The target is a thioesterase domain-containing protein from Alphaproteobacteria.

Target sequence: MSENTPSKPQLVTEGAFANWSTWGNGSDPFETLTGPFYMKPLPEGGYICAFMPEERHCNGMGNIHGGCLMTFADFALFAHCHDYMNEQPCVTMQFESQFVGGAKAGLLIESTAEIVRATRTMLFVRGVLSQVSKPVLAYSAILKRIGM

Starting minibinder sequence: GEKALEEARELAEEAEEQAFKVKNEVIQVEVSEFFHYALESKDVKKLLKALKKLLKQLRKEKKKVKGKERKYAEKAERYLEKIEKILEKELKQ

Predicted structure:
Amino acid sequence: MSENTPSKPQLVTEGAFANWSTWGNGSDPFETLTGPFYMKPLPEGGYICAFMPEERHCNGMGNIHGGCLMTFADFALFAHCHDYMNEQPCVTMQFESQFVGGAKAGLLIESTAEIVRATRTMLFVRGVLSQVSKPVLAYSAILKRIGM
Amino acid sequence: GEKALEEARELAEEAEEQAFKVKNEVIQVEVSEFFHYALESKDVKKLLKALKKLLKQLRKEKKKVKGKERKYAEKAERYLEKIEKILEKELKQ
């Protein structure tokens, strides 16, 4: 995983996520492999994040793999904080999660989050992954700007 | 204007609940996107423009929905149409 300045996400031009953006188009190798994961700016500010889980995202029990959920949450951290990063490189310094419910393929998974505090060098974030408005994973994290 | 936006948000939540009962990616994504926009929106005119685009897309996509799930897509559409009427009334007075 590169710790260089994240590239800008690329606009999706067709399909259900047309006019959303993603790094899972080859620019982020792991998100290309595990996603794609999508973000879209809201007109009033902030971002929504989502992806459509498929059978390839499932564990052996038929639920969405916990690692996939954590990967999506990590993507969502960077997406939700996009406007706070000013295209400066950031890394996830701390990540916690609680798996509070199962998730199934074929139903949209969304991330919502709040930035609890933004300092000069750190962003403190907490969020929830949901499916059908039911919580699946609660997370919190600290992003740190590199070089500060 | 704030009462109209609050009613729109409640109806958008109902629409999203119905949309999630339809295993159709376009319907789920488009209705969810609108709901999240409605939660944050303070601009009746822009929200109405987004809603009209959603309704056009939903009506096209609904034709692809088969079986019992079509009823849920129709319910989502009816909730969205109620929002349309509320927002149109607000813009006229």

Every structure here, like every gain, loss or tie, is computed rather than measured.

With E25M, the first candidate, predicted binding appears essentially unaffected. Glu25, on the binder's second helix, rests against the target's Ala16, Phe17 and Met52, and methionine meets the same residues. This nonpolar patch seems to accept the carbon stretch of either side chain, so the starting design remains the parent sequence.

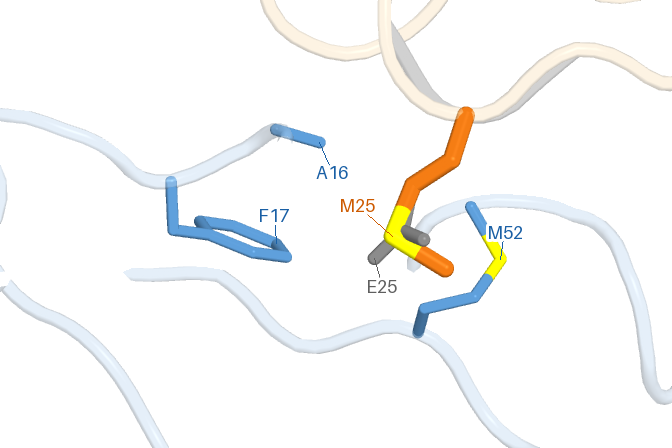
E25M beside target Ala16, Phe17 and Met52, with the old side chain gray, the new one orange and the target's residues blue. These views use one predicted model apiece and draw its polar contacts as dashes; some don't hold up in repeat predictions, and the text doesn't count them.

In this binder, E25P+Q28M+S32T is predicted to leave binding much as it was. Pro25 only grazes target Ala16 and Met52. Further along the helix, Gln28 gives up hydrogen bonds to the backbone of target Gly106 and Leu108, while its successor, methionine, lies against Met52, Leu107 and Leu108. Thr32 trades serine's hydrogen bond to target Glu110 for packing against Leu108 and Glu110. New nonpolar contacts may offset the losses.

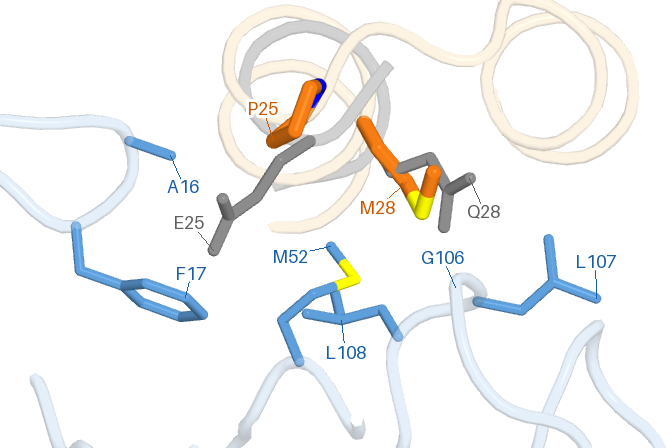
Q28M and E25P near target Ala16, Phe17, Met52 and Gly106 to Leu108.

E25V+S32D+E33A+S41G appears detrimental to predicted binding. Val25 no longer reaches target Phe17, and Asp32 puts a negative charge beside target Glu110. Ala33 loses glutamate's salt bridge to target Lys40 and most of its packing, while Gly41, in a loop, drops a faint contact with target Glu44. Charge repulsion and the missing bridge are both plausible causes, but neither is isolated.

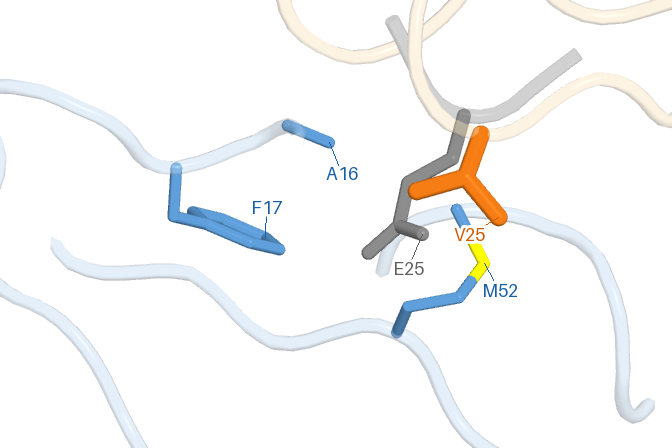
E25V with target Ala16, Phe17 and Met52.

Per the model, E25L+Q28E+V29N probably lowers affinity sharply. The candidate cannot be placed reliably on the target, so its contacts are unknown. In the parent sequence, Val29 nestles among target Ala16, Phe17, Trp20 and Leu108. A polar asparagine would probably suit those surroundings poorly, although the other replacements may contribute.

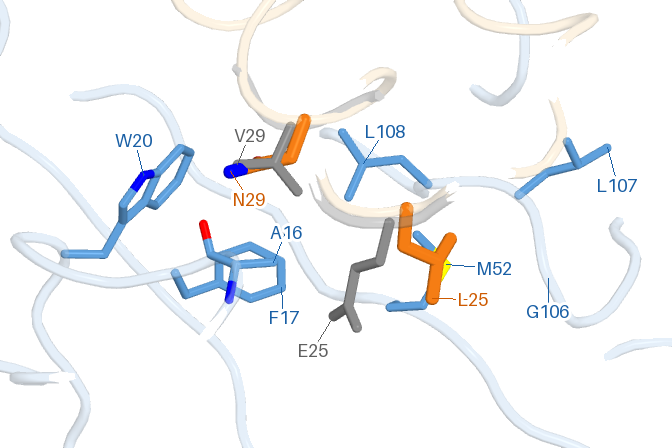
E25L and V29N laid onto the parent sequence's pose, near target Ala16, Phe17, Trp20, Met52 and Leu108.

The prediction flags E33D for a possible loss of affinity. Glu33 lies against target Trp20, Lys40 and Ile48. Aspartate, one methylene shorter, keeps the contact and salt bridge with Lys40 but misses the other two residues. Since the charge is unchanged, reach seems to matter here.

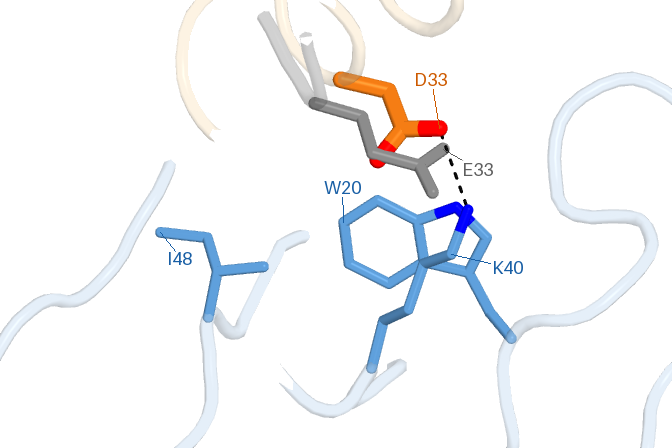
E33D with target Trp20, Lys40 and Ile48.

In the presence of Q28M+S32E+K42F, modelled binding appears greatly diminished, and no dependable arrangement of the complex emerges. Met28 was tolerated in an earlier combination, and the binder's loop residue Lys42 only brushes target Glu44. Suspicion therefore falls on Glu32, which, like Asp32, would bring an acid close to target Glu110, though this remains an inference.

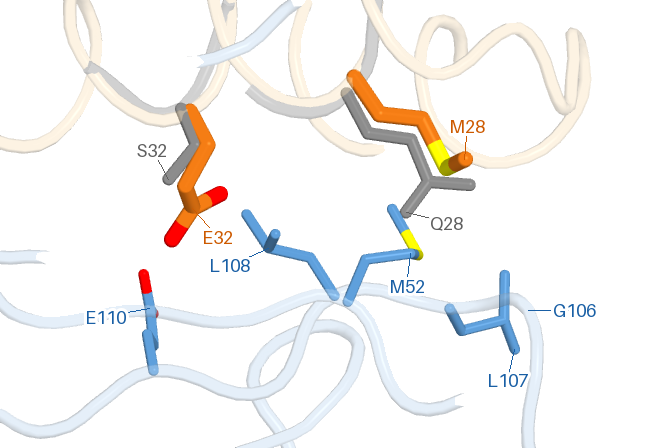
Q28M and S32E near target Met52, Gly106 to Leu108 and Glu110.

In this binder, G1S+Y37R+K60A boosts predicted binding. Tyr37, on the second helix, touches target Pro43. Arginine keeps that contact and extends to Glu44, forming a salt bridge, as suits a long, positively charged side chain facing an acidic loop. Binder positions 1 and 60 have no lasting target contact before or after, so Y37R is the likeliest contributor, though it is not tested alone. This candidate becomes the parent sequence.

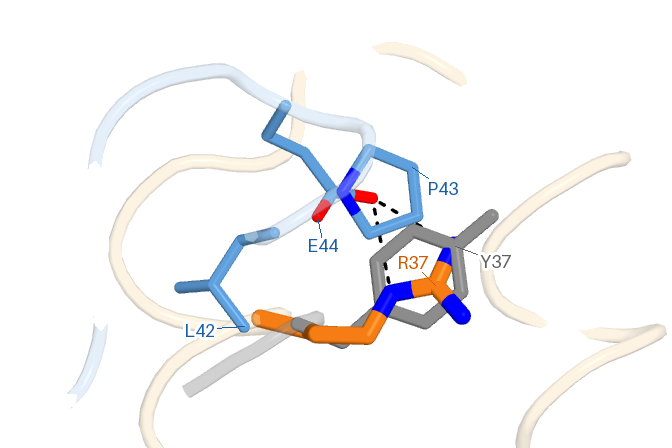
Y37R with target Leu42, Pro43 and Glu44.

E13K+E17I+V26L appears harmful to computed binding. On the first helix, Lys13 gains only a glancing contact with target Ser133, and position 17 stays clear of the target. Leu26 rests on target Ala16 just as valine does. These contacts do not explain the decline.

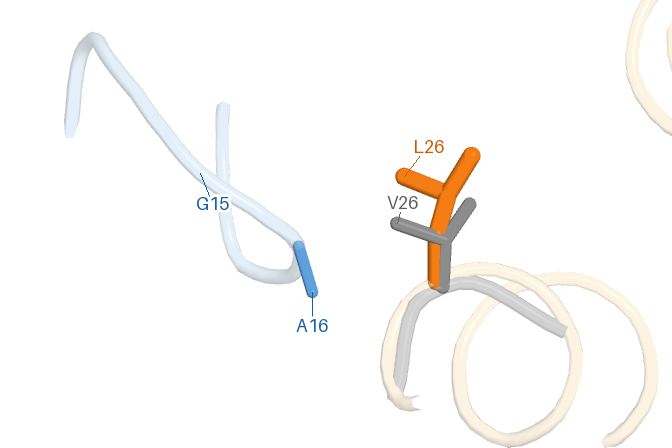
V26L beside target Gly15 and Ala16.

According to the model, F20P probably lowers affinity. Phe20, on the first helix, covers target Leu108 and Val132, whereas proline reaches only Val132. Elsewhere, binder Glu16 loses a hydrogen bond to target Ser133, Val29 loses touch with target Leu108, and Gln28 shifts its packing from target Leu107 to Met52. Proline removes a broad hydrophobic surface and may also distort the helix.

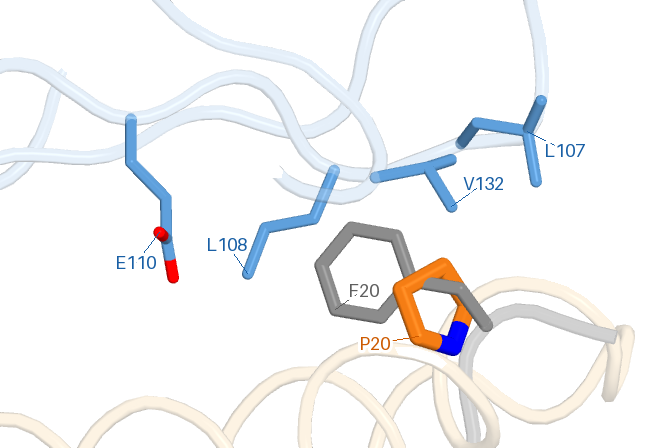
F20P with target Leu107, Leu108, Glu110 and Val132.

E25F+Q28L+R37W+E40R draws a flag for a possible large loss of predicted affinity. Without a trustworthy bound structure, only the old contacts offer clues. Leucine cannot make Gln28's side-chain hydrogen bonds, and tryptophan cannot reproduce Arg37's salt bridge to target Glu44. Larger residues at binder positions 25 and 40 could add crowding.

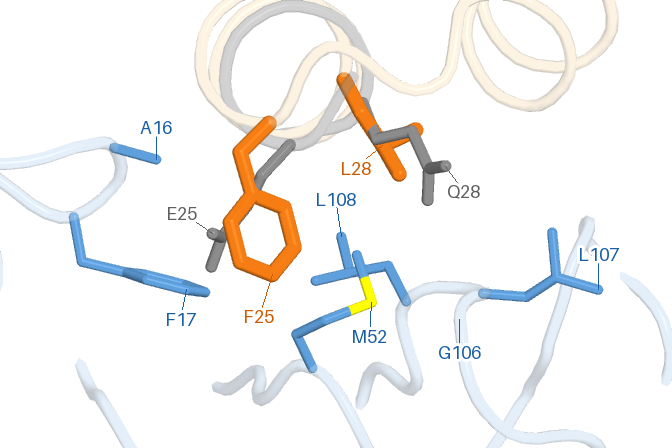
Q28L and E25F near target Ala16, Phe17, Met52 and Gly106 to Leu108.

With E30L+S32V+E40L+K46R, predicted binding appears enhanced. Val32 exchanges serine's hydrogen bond to target Glu110 for hydrophobic contact with Leu108. Leu40 lies against target Glu44 as glutamate did, but without the matching negative charge. On the third helix, Arg46 hydrogen-bonds to the backbone of target Pro43, where lysine had no stable contact. Leu30 loses a slight touch on target Ala16. Nearby, binder Phe20 picks up target Leu107, Arg37 picks up Leu42, and Gln28 moves its packing from Leu107 to Leu108. The credit cannot be apportioned, and all four replacements enter the parent sequence.

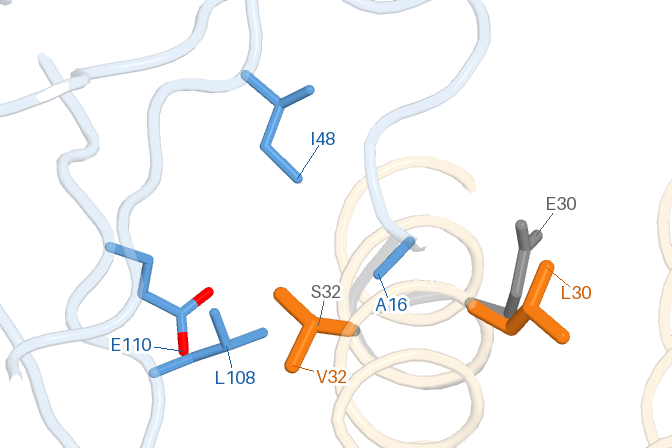
S32V and E30L with target Ala16, Ile48, Leu108 and Glu110.

In this binder, K23R is predicted to strengthen binding. Lys23, in the loop between the first two helices, makes no persistent contact with the target. Arginine hydrogen-bonds to the backbone of target Ala105 and lies along Gly106 and Leu107, although binder Gln28 loses its packing against Leu108. The flat guanidinium group, rich in hydrogen-bond donors, probably suits this loop backbone better than lysine's amine. K23R joins the parent sequence.

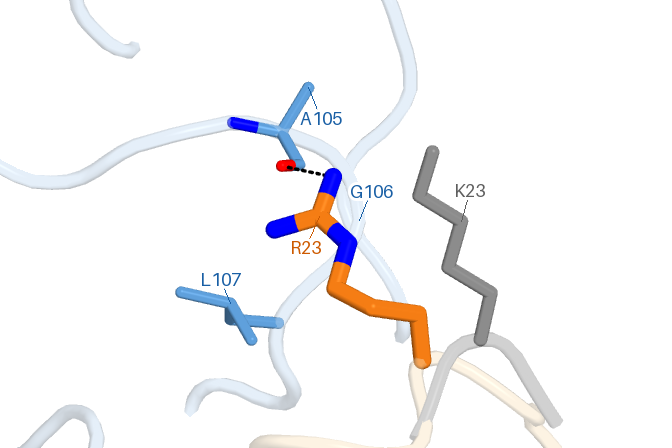
K23R with target Ala105, Gly106 and Leu107.

E16V+L39K+K52R appears largely inconsequential for modelled binding. Glu16, on the first helix, hydrogen-bonds to target Ser133 but also sits near the like-charged Glu110. Valine does neither, so the lost bond and the relieved repulsion may cancel. Binder positions 39 and 52 stay off the interface, and the replacements are not kept.

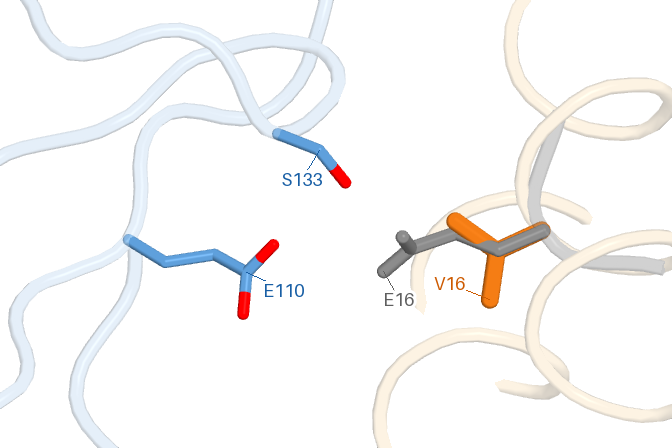
E16V with target Glu110 and Ser133.

Per the model, K92A probably does little to affinity. Neither lysine nor alanine at this fourth-helix position engages the target. Binder Gln28 gains contact with target Leu107, to no evident benefit, and the parent sequence stands.

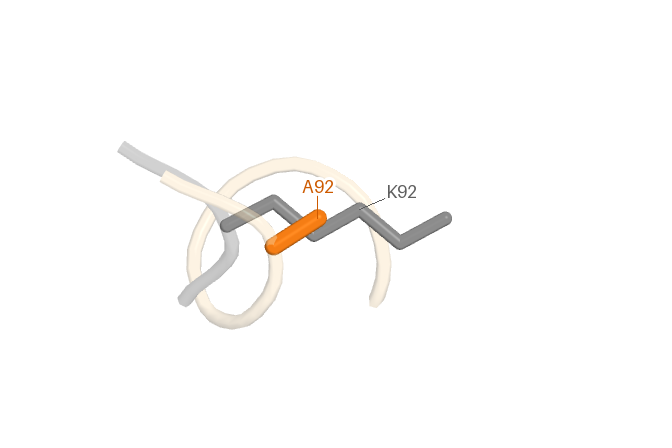
K92A, with no target residue near enough to draw.

The prediction marks L39K as possibly neutral for affinity. Although position 39 belongs to the helix that supplies most of the interface, neither side chain holds a contact with the target, which may explain why a new charge is tolerated. Leu39 stays.

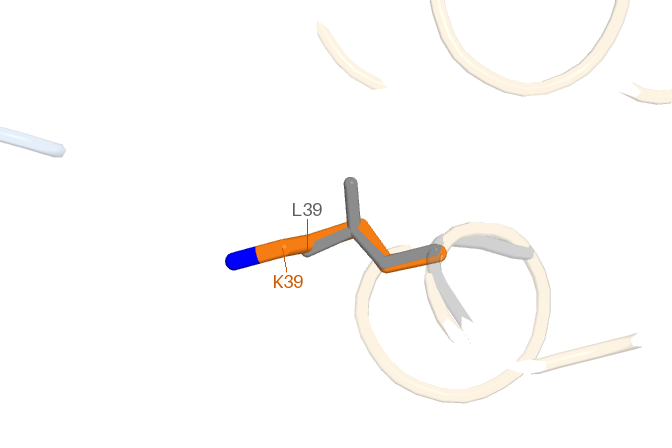
L39K, with no target residue within drawing range.

In the presence of E16V+F20H+V32A+L91I, computed binding appears diminished. His20 keeps contact with target Val132 and hydrogen-bonds to its backbone, but gives up phenylalanine's hold on Leu107 and Leu108. Ala32 only skims target Ile48, Leu108 and Glu110, where valine sat firmly against Leu108. Val16 loses the hydrogen bond to target Ser133, and position 91 remains outside the interface. As E16V was tolerated in another combination, thinner hydrophobic cover around Leu108 is the likelier cause.

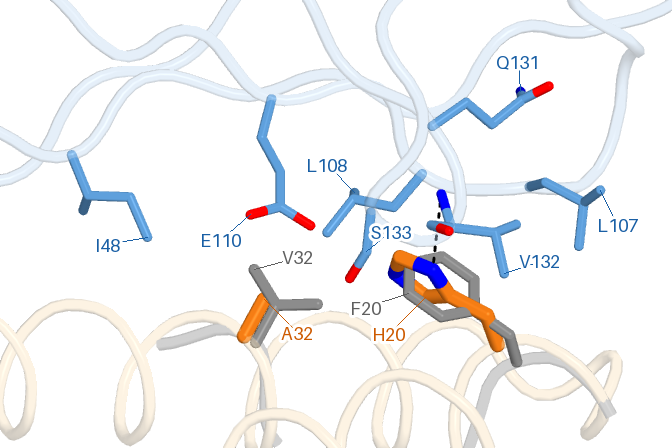
F20H and V32A near target Ile48, Leu107, Leu108, Glu110 and Val132.

In this binder, V29L greatly reduces predicted binding. Leucine touches the same target residues as valine: Ala16, Phe17, Trp20 and Leu108. Neighbouring Gln28, however, loses its hydrogen bond to the backbone of target Gly106 while gaining packing against Leu108. The longer side chain may overfill a snug pocket and nudge the helix, though the contacts alone hardly account for so large a drop.

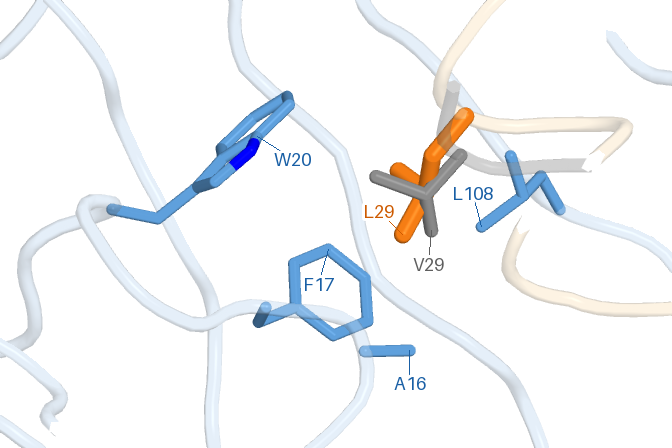
V29L with target Ala16, Phe17, Trp20 and Leu108.

The best design overall is the parent sequence established by K23R. It carries G1S+K23R+E30L+S32V+Y37R+E40L+K46R+K60A, has a confidently modelled interface, and is predicted to bind far better than the starting design.

Final sequence: SEKALEEARELAEEAEEQAFKVRNEVIQVLVVEFFHRALLSKDVKRLLKALKKLLKQLRAEKKKVKGKERKYAEKAERYLEKIEKILEKELKQ

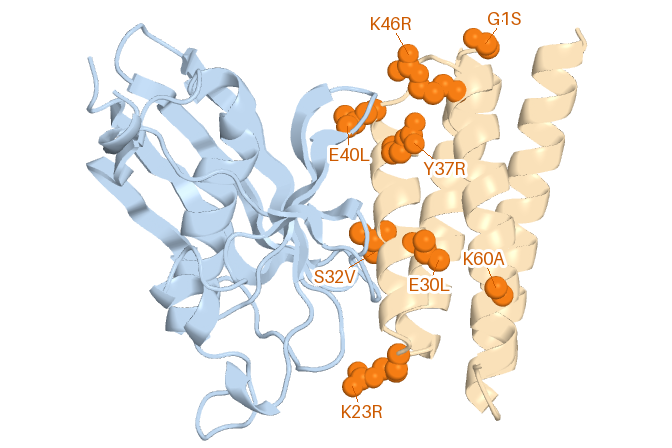
The final complex, with the target pale blue, the binder pale orange and side chains that differ from the start as orange spheres.

The predictions favor a binder whose second helix carries a closely fitted hydrophobic centre. Valine suits position 29, among target Ala16, Phe17, Trp20 and Leu108, while Phe20 and Val32 add cover over Leu108. Position 25 accepts either glutamate or methionine. Around this centre, the best design retains Gln28's hydrogen bonds to the target backbone, Glu33's salt bridge to target Lys40, and a hydrogen bond to target Glu110 from His36, which was never varied.

At the edges, the predictions favor arginine against the target's loops: at binder position 23 for the Ala105 backbone, at 37 for Glu44, and at 46 for the Pro43 backbone, alongside an uncharged Leu40. Of these, only Arg23 is shown to help on its own. They disfavor enlarging Val29 to leucine, shortening Glu33, putting proline at position 20 and, on the evidence of combined replacements, placing an acid at position 32 beside target Glu110.